# Substitutions in a minibinder against a ProQ/FINO family protein

The starting design was a helical minibinder of 84 residues, set against a ProQ/FINO family protein from an unclassified Ensifer. All structures and binding outcomes here were computed, not measured.

Target, possibly one domain of the protein: MRDRPSPTRAFKGSSGQVLAREKDVSRGAAINELLTRRIAVLPANVGDPIQPFALGLWKEIRCLLKPELSVSTLRKATGCYVYSRGYQLAMAQPGSVRYDINGLPVETVSDNDRLSAQIIHARLRTGSTRKTP

Starting binder: QKISSEEMKRRLREFERELREFLEGNPDDAEELIEFIIRFHDLYRQFFMYVDDDDDEELDELFDSFLRSEIFDDLQRKAAKALN

Backbone model:
Amino acid sequence: MRDRPSPTRAFKGSSGQVLAREKDVSRGAAINELLTRRIAVLPANVGDPIQPFALGLWKEIRCLLKPELSVSTLRKATGCYVYSRGYQLAMAQPGSVRYDINGLPVETVSDNDRLSAQIIHARLRTGSTRKTP
Amino acid sequence: QKISSEEMKRRLREFERELREFLEGNPDDAEELIEFIIRFHDLYRQFFMYVDDDDDEELDELFDSFLRSEIFDDLQRKAAKALN
């Protein structure tokens, strides 16, 4: 599984990690609370890196849903995290990497997806004052 | 506001049709290209936030397929070119 070039080599000269703030930790905890076990890709503490999800990771996360809870609840918690300013900023960084459910790097974020994240992050920053708590 | 799985599929399929027609014109206007990217991500956020049907894995597959599609790649690539 680890026979591809090391993602850490691609990131050696980059300080592009985005570190979790209180809100990012809270959003990650909201996902973990719904699962039969915690997943390492989510930030546990302030200062942990926000790690972009591998493509298709939703399916693996869904498999961990507590059997008494609904998929729509997990989908909403996941959407809140993925469409957060911190997550999109992490996606947007030069040299950003996608991580598997265990928090291990699996591939770089494509240039195309990085551009989209830049666009979405810019929108989230200007639109964040529209939503009332 | 709840959205049924069927309504979400309809919205995605209609978005894809509009995007296909738009891209056939070989567009190069950055604002229009970026708007389509924003519109897609609004749909995907709706899929996460407002769809409450637990039993429709086809919807998951439709979004995953679109994210990997040549049409979405073409949109993103044209947007990148237009911003240079």

The binder's second helix lay across two helical stretches of the target, one carrying R75 and Y83, the other I119 and R123. The following loop and third helix met target W58, R62 and S72, while the fourth helix reached target N112, D113 and S116.

## Step 1: D73H and Q76Y

In binder helix 4, D73 hydrogen-bonded to target N112, and Q76 to target D113, S116 and the N112 backbone. Predicted affinity diminished versus the starting design, which remained the working design. H73 only grazed target N112, and Y76 kept just the S116 hydrogen bond, suggesting that the polar network mattered.

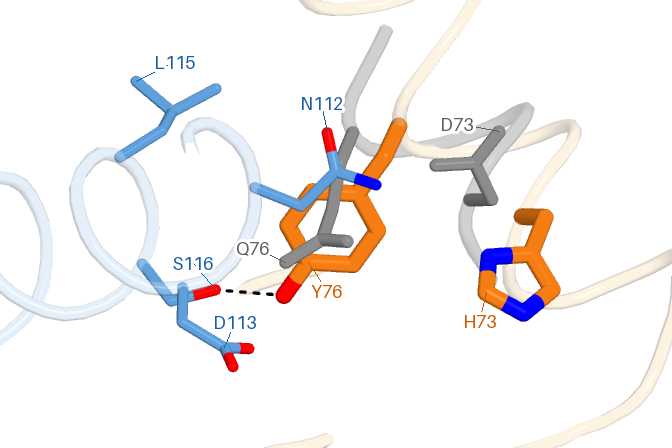
Q76Y and D73H near target N112, D113 and S116, with old side chains gray, new ones orange and target residues blue. In every panel, a dashed line is a polar contact in that particular model; only those that persist from model to model count as bonds in the text.

## Step 2: D60E and R68F

In binder helix 3, D60 hydrogen-bonded to target W58 and formed salt bridges with R62 and R75; binder R68 skimmed target L55 and G56. The pair was predicted to be about neutral for binding and was not kept. E60 lost only the target R75 bridge, and F68 made no lasting contact. The surviving bonds may have sufficed.

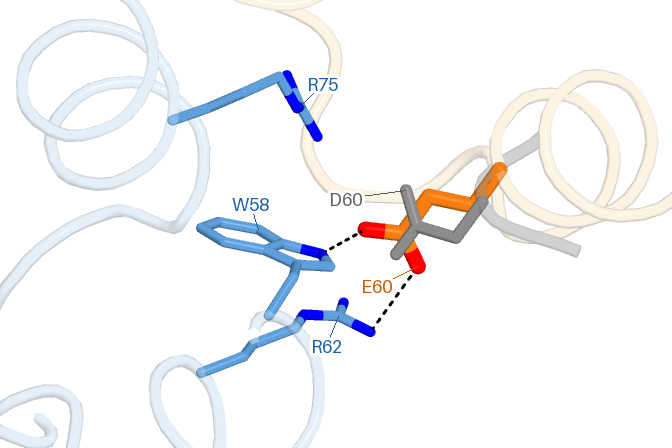
D60E beside target W58, R62 and R75.

## Step 3: F48D, V51R and D73L

Binder F48, in helix 2, rested against target R75, T78, G79 and Y83. Loop residue V51 brushed target S72 and R75, and D73 bonded to target N112. With these substitutions, the binder's modelled hold was essentially unchanged, and none was kept. D48 paired with target R75 and hydrogen-bonded to Y83, perhaps offsetting the bond lost by binder L73 and the like charge R51 placed near target R75.

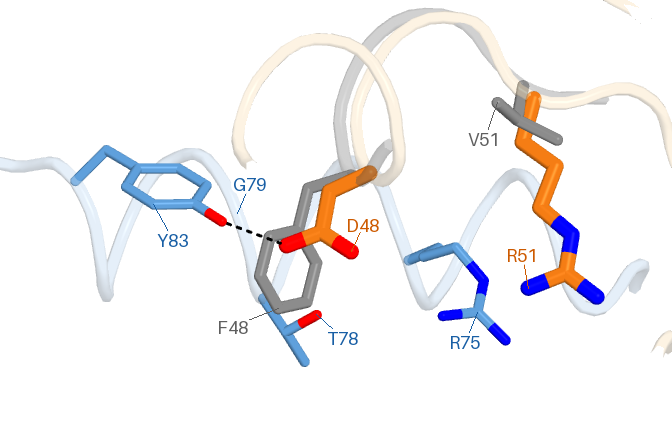
F48D and V51R with target R75, T78, G79 and Y83.

## Step 4: I38Q and R45Y

Along binder helix 2, I38 lay against target I119 and R123, and R45 against target Y83. Predicted affinity improved, and both substitutions entered the working design. Their partners stayed the same, so contacts alone did not explain the gain. Removing a positive charge near an arginine-rich surface may have helped.

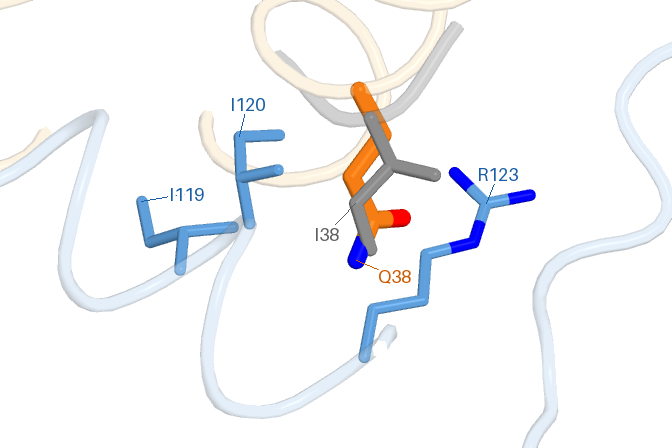
I38Q beside target I119, I120 and R123.

## Step 5: Q46I and F47V

In binder helix 2, Q46 had no regular partner, while F47 touched target R75 and bonded to it through the backbone. The models rated the pair roughly neutral for binding, and it was set aside. I46 reached target T132, but V47 nearly lost target R75, possibly an even trade.

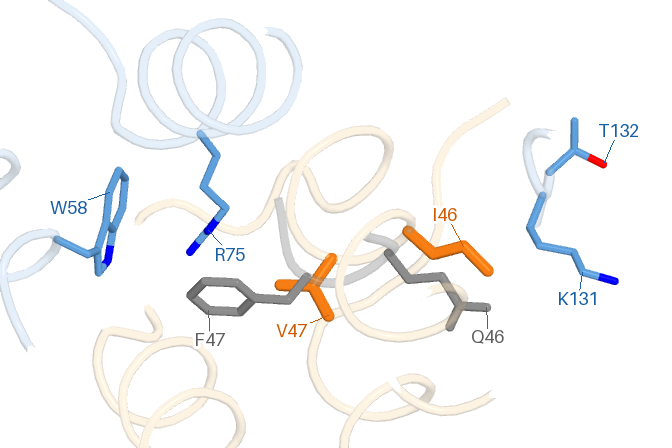
F47V and Q46I with target W58, R75 and T132.

## Step 6: V51P and R68E

The backbone of binder V51 hydrogen-bonded to target R75, and R68 lightly touched target L55 and G56. With this pair, the predicted hold loosened greatly, so the working design stood. P51 lay against target S72 and K76 without the R75 bond, and E68 found no partner. Proline may have constrained the loop unfavorably, though its effect was not isolated.

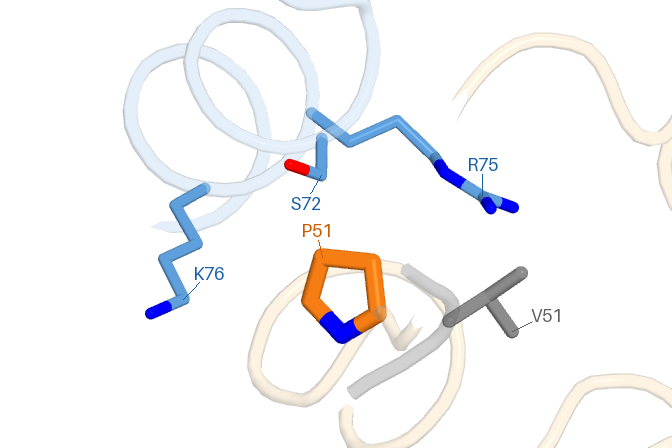
V51P near target S72, R75 and K76.

## Step 7: Y45R, D64E and A79V

Binder Y45 leaned on target Y83, while D64 in helix 3 and A79 in helix 4 grazed target G56 and L115, respectively. Computed affinity fell below that of the working design, and the set was dropped. R45 still met target Y83, E64 remained peripheral, and V79 settled against target L115. The restored positive charge was a plausible cost, consistent with step 4.

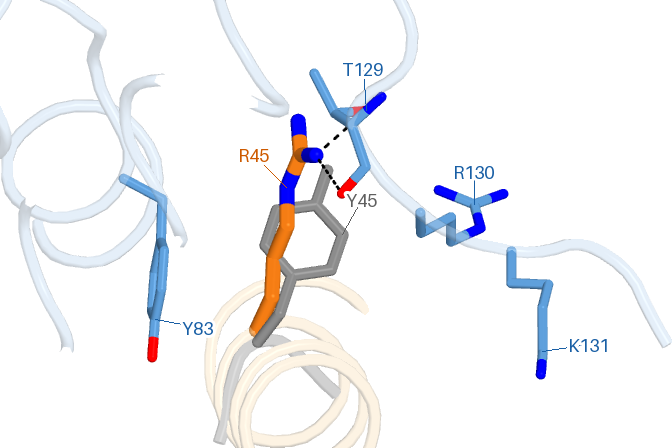
Y45R with target Y83, R130 and K131.

## Step 8: Y44Q, F48A and Y50N

In binder helix 2, Y44 touched target Y83, F48 covered the target patch from R75 to Y83, and Y50 had no stable contact. The trio was predicted to benefit binding and was carried forward. Q44 kept target Y83, while A48 and N50 scarcely reached the target. Binder E57 gained contact with target R62, so shedding aromatic bulk may have let neighboring parts sit better.

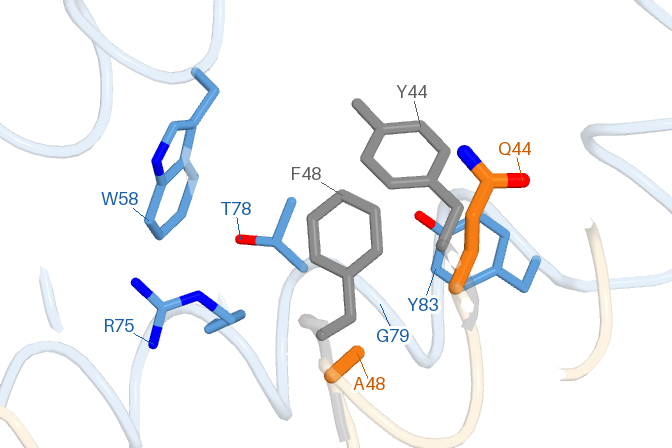
F48A and Y44Q among target W58, R75, G79 and Y83.

## Step 9: A48Q and D54L

Binder A48 only skimmed its patch, while loop residue D54 touched target S70 and hydrogen-bonded to S72 and the backbone of V71 and S72. With both replaced, the modelled hold loosened sharply, and neither change was kept. Q48 contacted target R75, G79 and Y83, but L54 merely brushed target R75. Leucine's side chain cannot hydrogen-bond, so the loop probably lost an anchor.

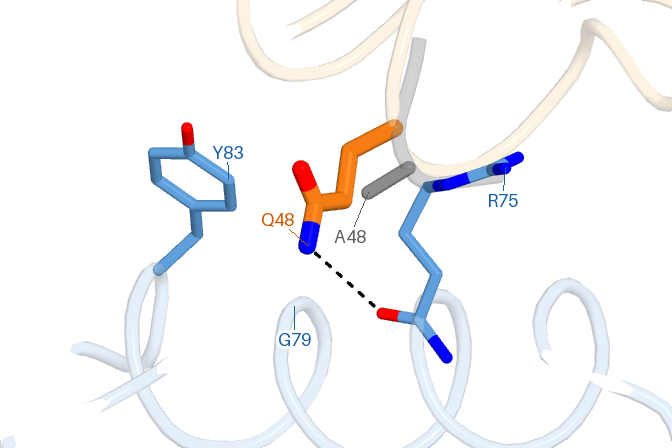
A48Q beside target R75, G79 and Y83.

## Step 10: D73F and Q76L

Binder D73 and Q76 supplied helix 4's hydrogen bonds to target N112, D113 and S116. Predicted affinity declined, leaving the working design in place. F73 and L76 both rested on target N112 without those bonds. As in step 1, packing seemed a poor replacement for polar contacts here.

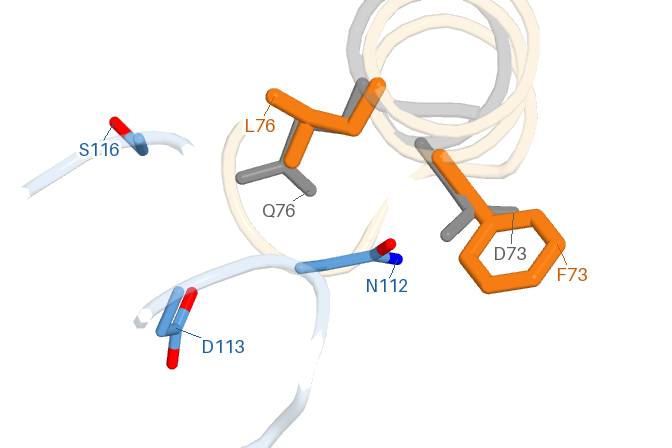
Q76L and D73F facing target N112, D113 and S116.

## Step 11: D54Y and D56E

In the binder loop, D54 bonded to target V71 and S72, and D56 formed a salt bridge with target R75. The pair was expected to be detrimental to binding and was discarded. E56 kept the bridge and added target V71, but Y54 lost steady contact, again pointing to the loop anchor. Binder D60 also lost its bridge to target R62.

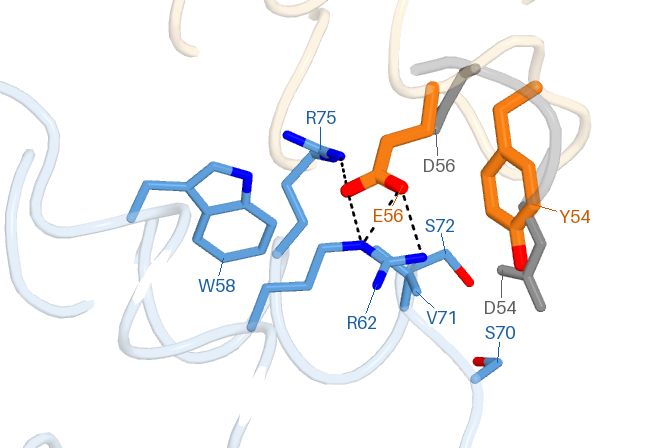
D56E and D54Y near target R62, V71, S72 and R75.

## Step 12: I37Y, Q38W and Q46H

In binder helix 2, I37 met target S116 and I119, Q38 met target I119 and R123, and Q46 grazed the target's C-terminus. With this trio, the computed hold became much looser, and the working design stayed. Y37 kept its partners, W38 touched target R123 and bonded to the I119 backbone, and H46 had no partner. The larger rings may have shifted the fit, since binder Q76 lost its bond to target D113.

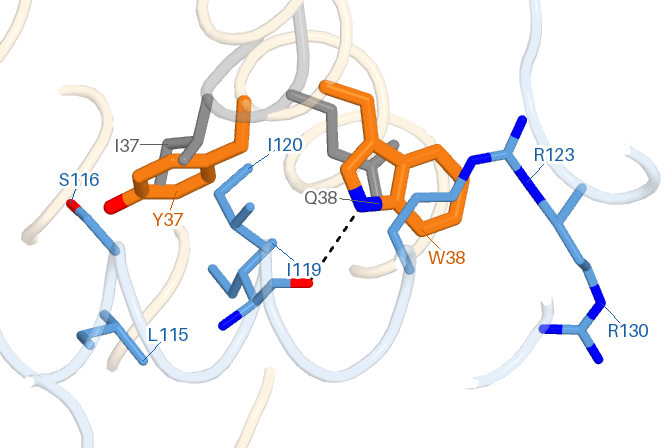
I37Y and Q38W with target S116, I119 and R123.

## Step 13: Y45E and A48F

Binder Y45 rested on target Y83, with A48 barely reaching the surface nearby. Predicted affinity dropped steeply, and the pair was not adopted. F48 regained its broad contacts and added target W58, whereas E45 almost lost target Y83. Either that loss or crowding could have contributed, as binder D60 no longer packed against target W58.

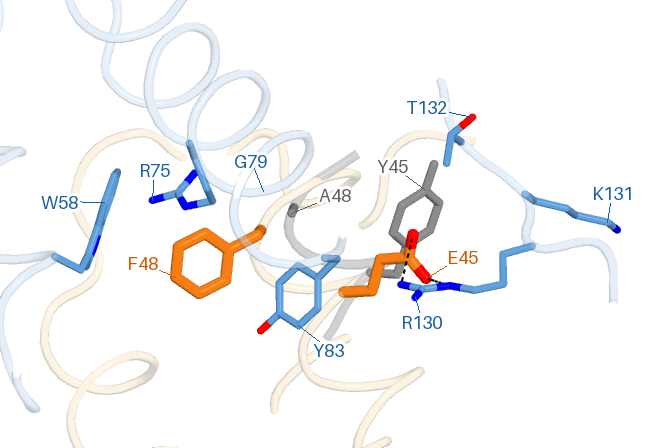
A48F and Y45E among target W58, R75, G79 and Y83.

## Step 14: D53E and Q76R

Binder loop residue D53 had no consistent contact, and Q76 hydrogen-bonded to target N112, D113 and S116. The pair was predicted to be beneficial and joined the working design. E53 remained unengaged, while R76 kept the bonds to target N112 and S116 and formed a salt bridge with D113. That charge pairing was a plausible reason, although neither substitution was tried alone.

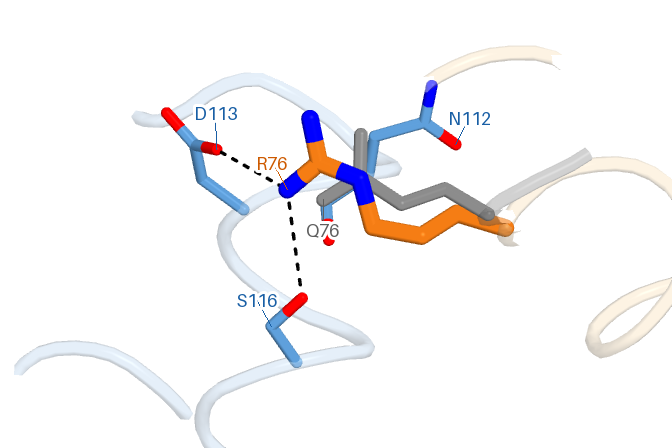
Q76R facing target N112, D113 and S116.

## Step 15: Q38L, Y45F and D56K

Binder Q38 touched target I119 and R123, Y45 touched target Y83, and D56 paired with target R75. With these substitutions, the predicted hold loosened greatly, and all were dropped. The binder could not be placed reliably, leaving no new contacts to interpret. On general chemistry, K56 might have repelled target R75.

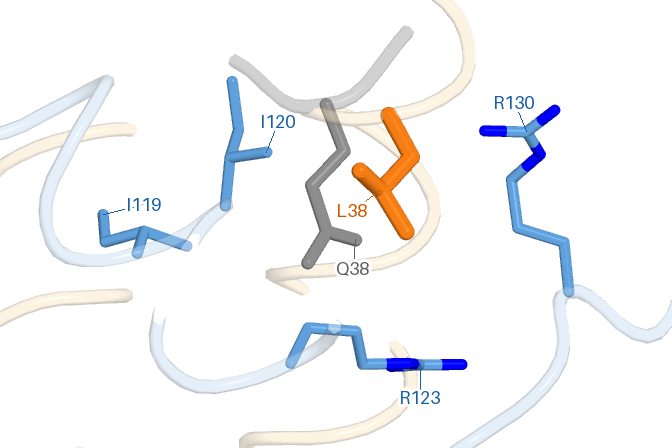
Q38L with target I119, I120 and R123.

## Step 16: Q44E and D56L

Binder Q44 lay against target Y83, and D56 bridged to target R75. Computed affinity fell far below that of the working design, which was retained. E44 hydrogen-bonded to target Y83, and L56 contacted target V71 and R75 without a salt bridge. Losing that bridge may have outweighed the new contacts.

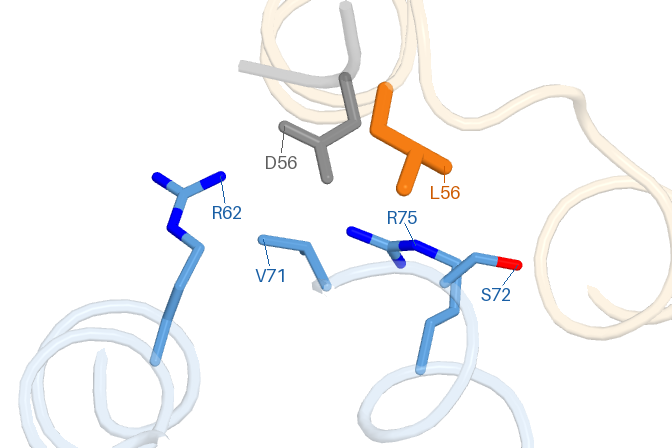
D56L near target R62, V71, S72 and R75.

## The final design and what the target favors

The best design came from step 14 and carried I38Q, Y44Q, R45Y, F48A, Y50N, D53E and Q76R. It was predicted to bind far better than the start, with a confidently modelled interface.

Final binder: QKISSEEMKRRLREFERELREFLEGNPDDAEELIEFIQRFHDLQYQFAMNVDEDDDEELDELFDSFLRSEIFDDLRRKAAKALN

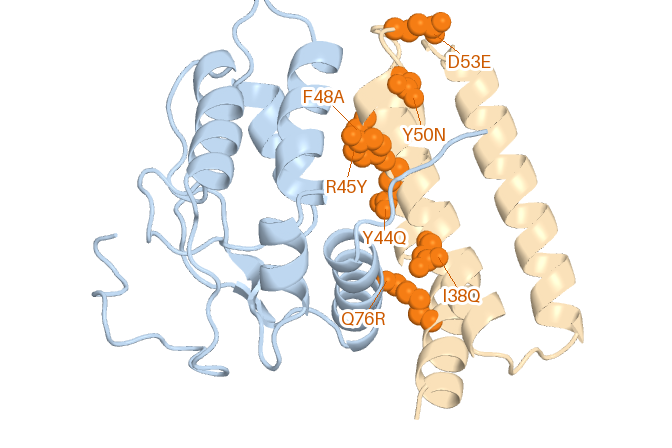
The final complex, with the target pale blue, the binder pale orange and side chains changed from the start as orange spheres.

Because substitutions came in groups, preferences at single positions remain inferences. The predictions favored a helix 2 with I34, I37 and Q38 around target I119, H41, Q44 and Y45 around target Y83, F47 on target R75, and M49 on target K76, G79 and C80. A small side chain sufficed at binder position 48.

They also favored complementary charges. Binder D42 paired with target R123, D52 with target K76, E57 with target R62, and D56 and D60 with target R75. In helix 4, a hydrogen-bonding aspartate at 73 and an arginine at 76 suited target N112, D113 and S116.

The predictions argued against sets that put large rings at binder positions 37 and 38, proline at 51, or hydrophobic or aromatic residues at 76, and against those replacing aspartate at 54 or 56 or tyrosine at 45.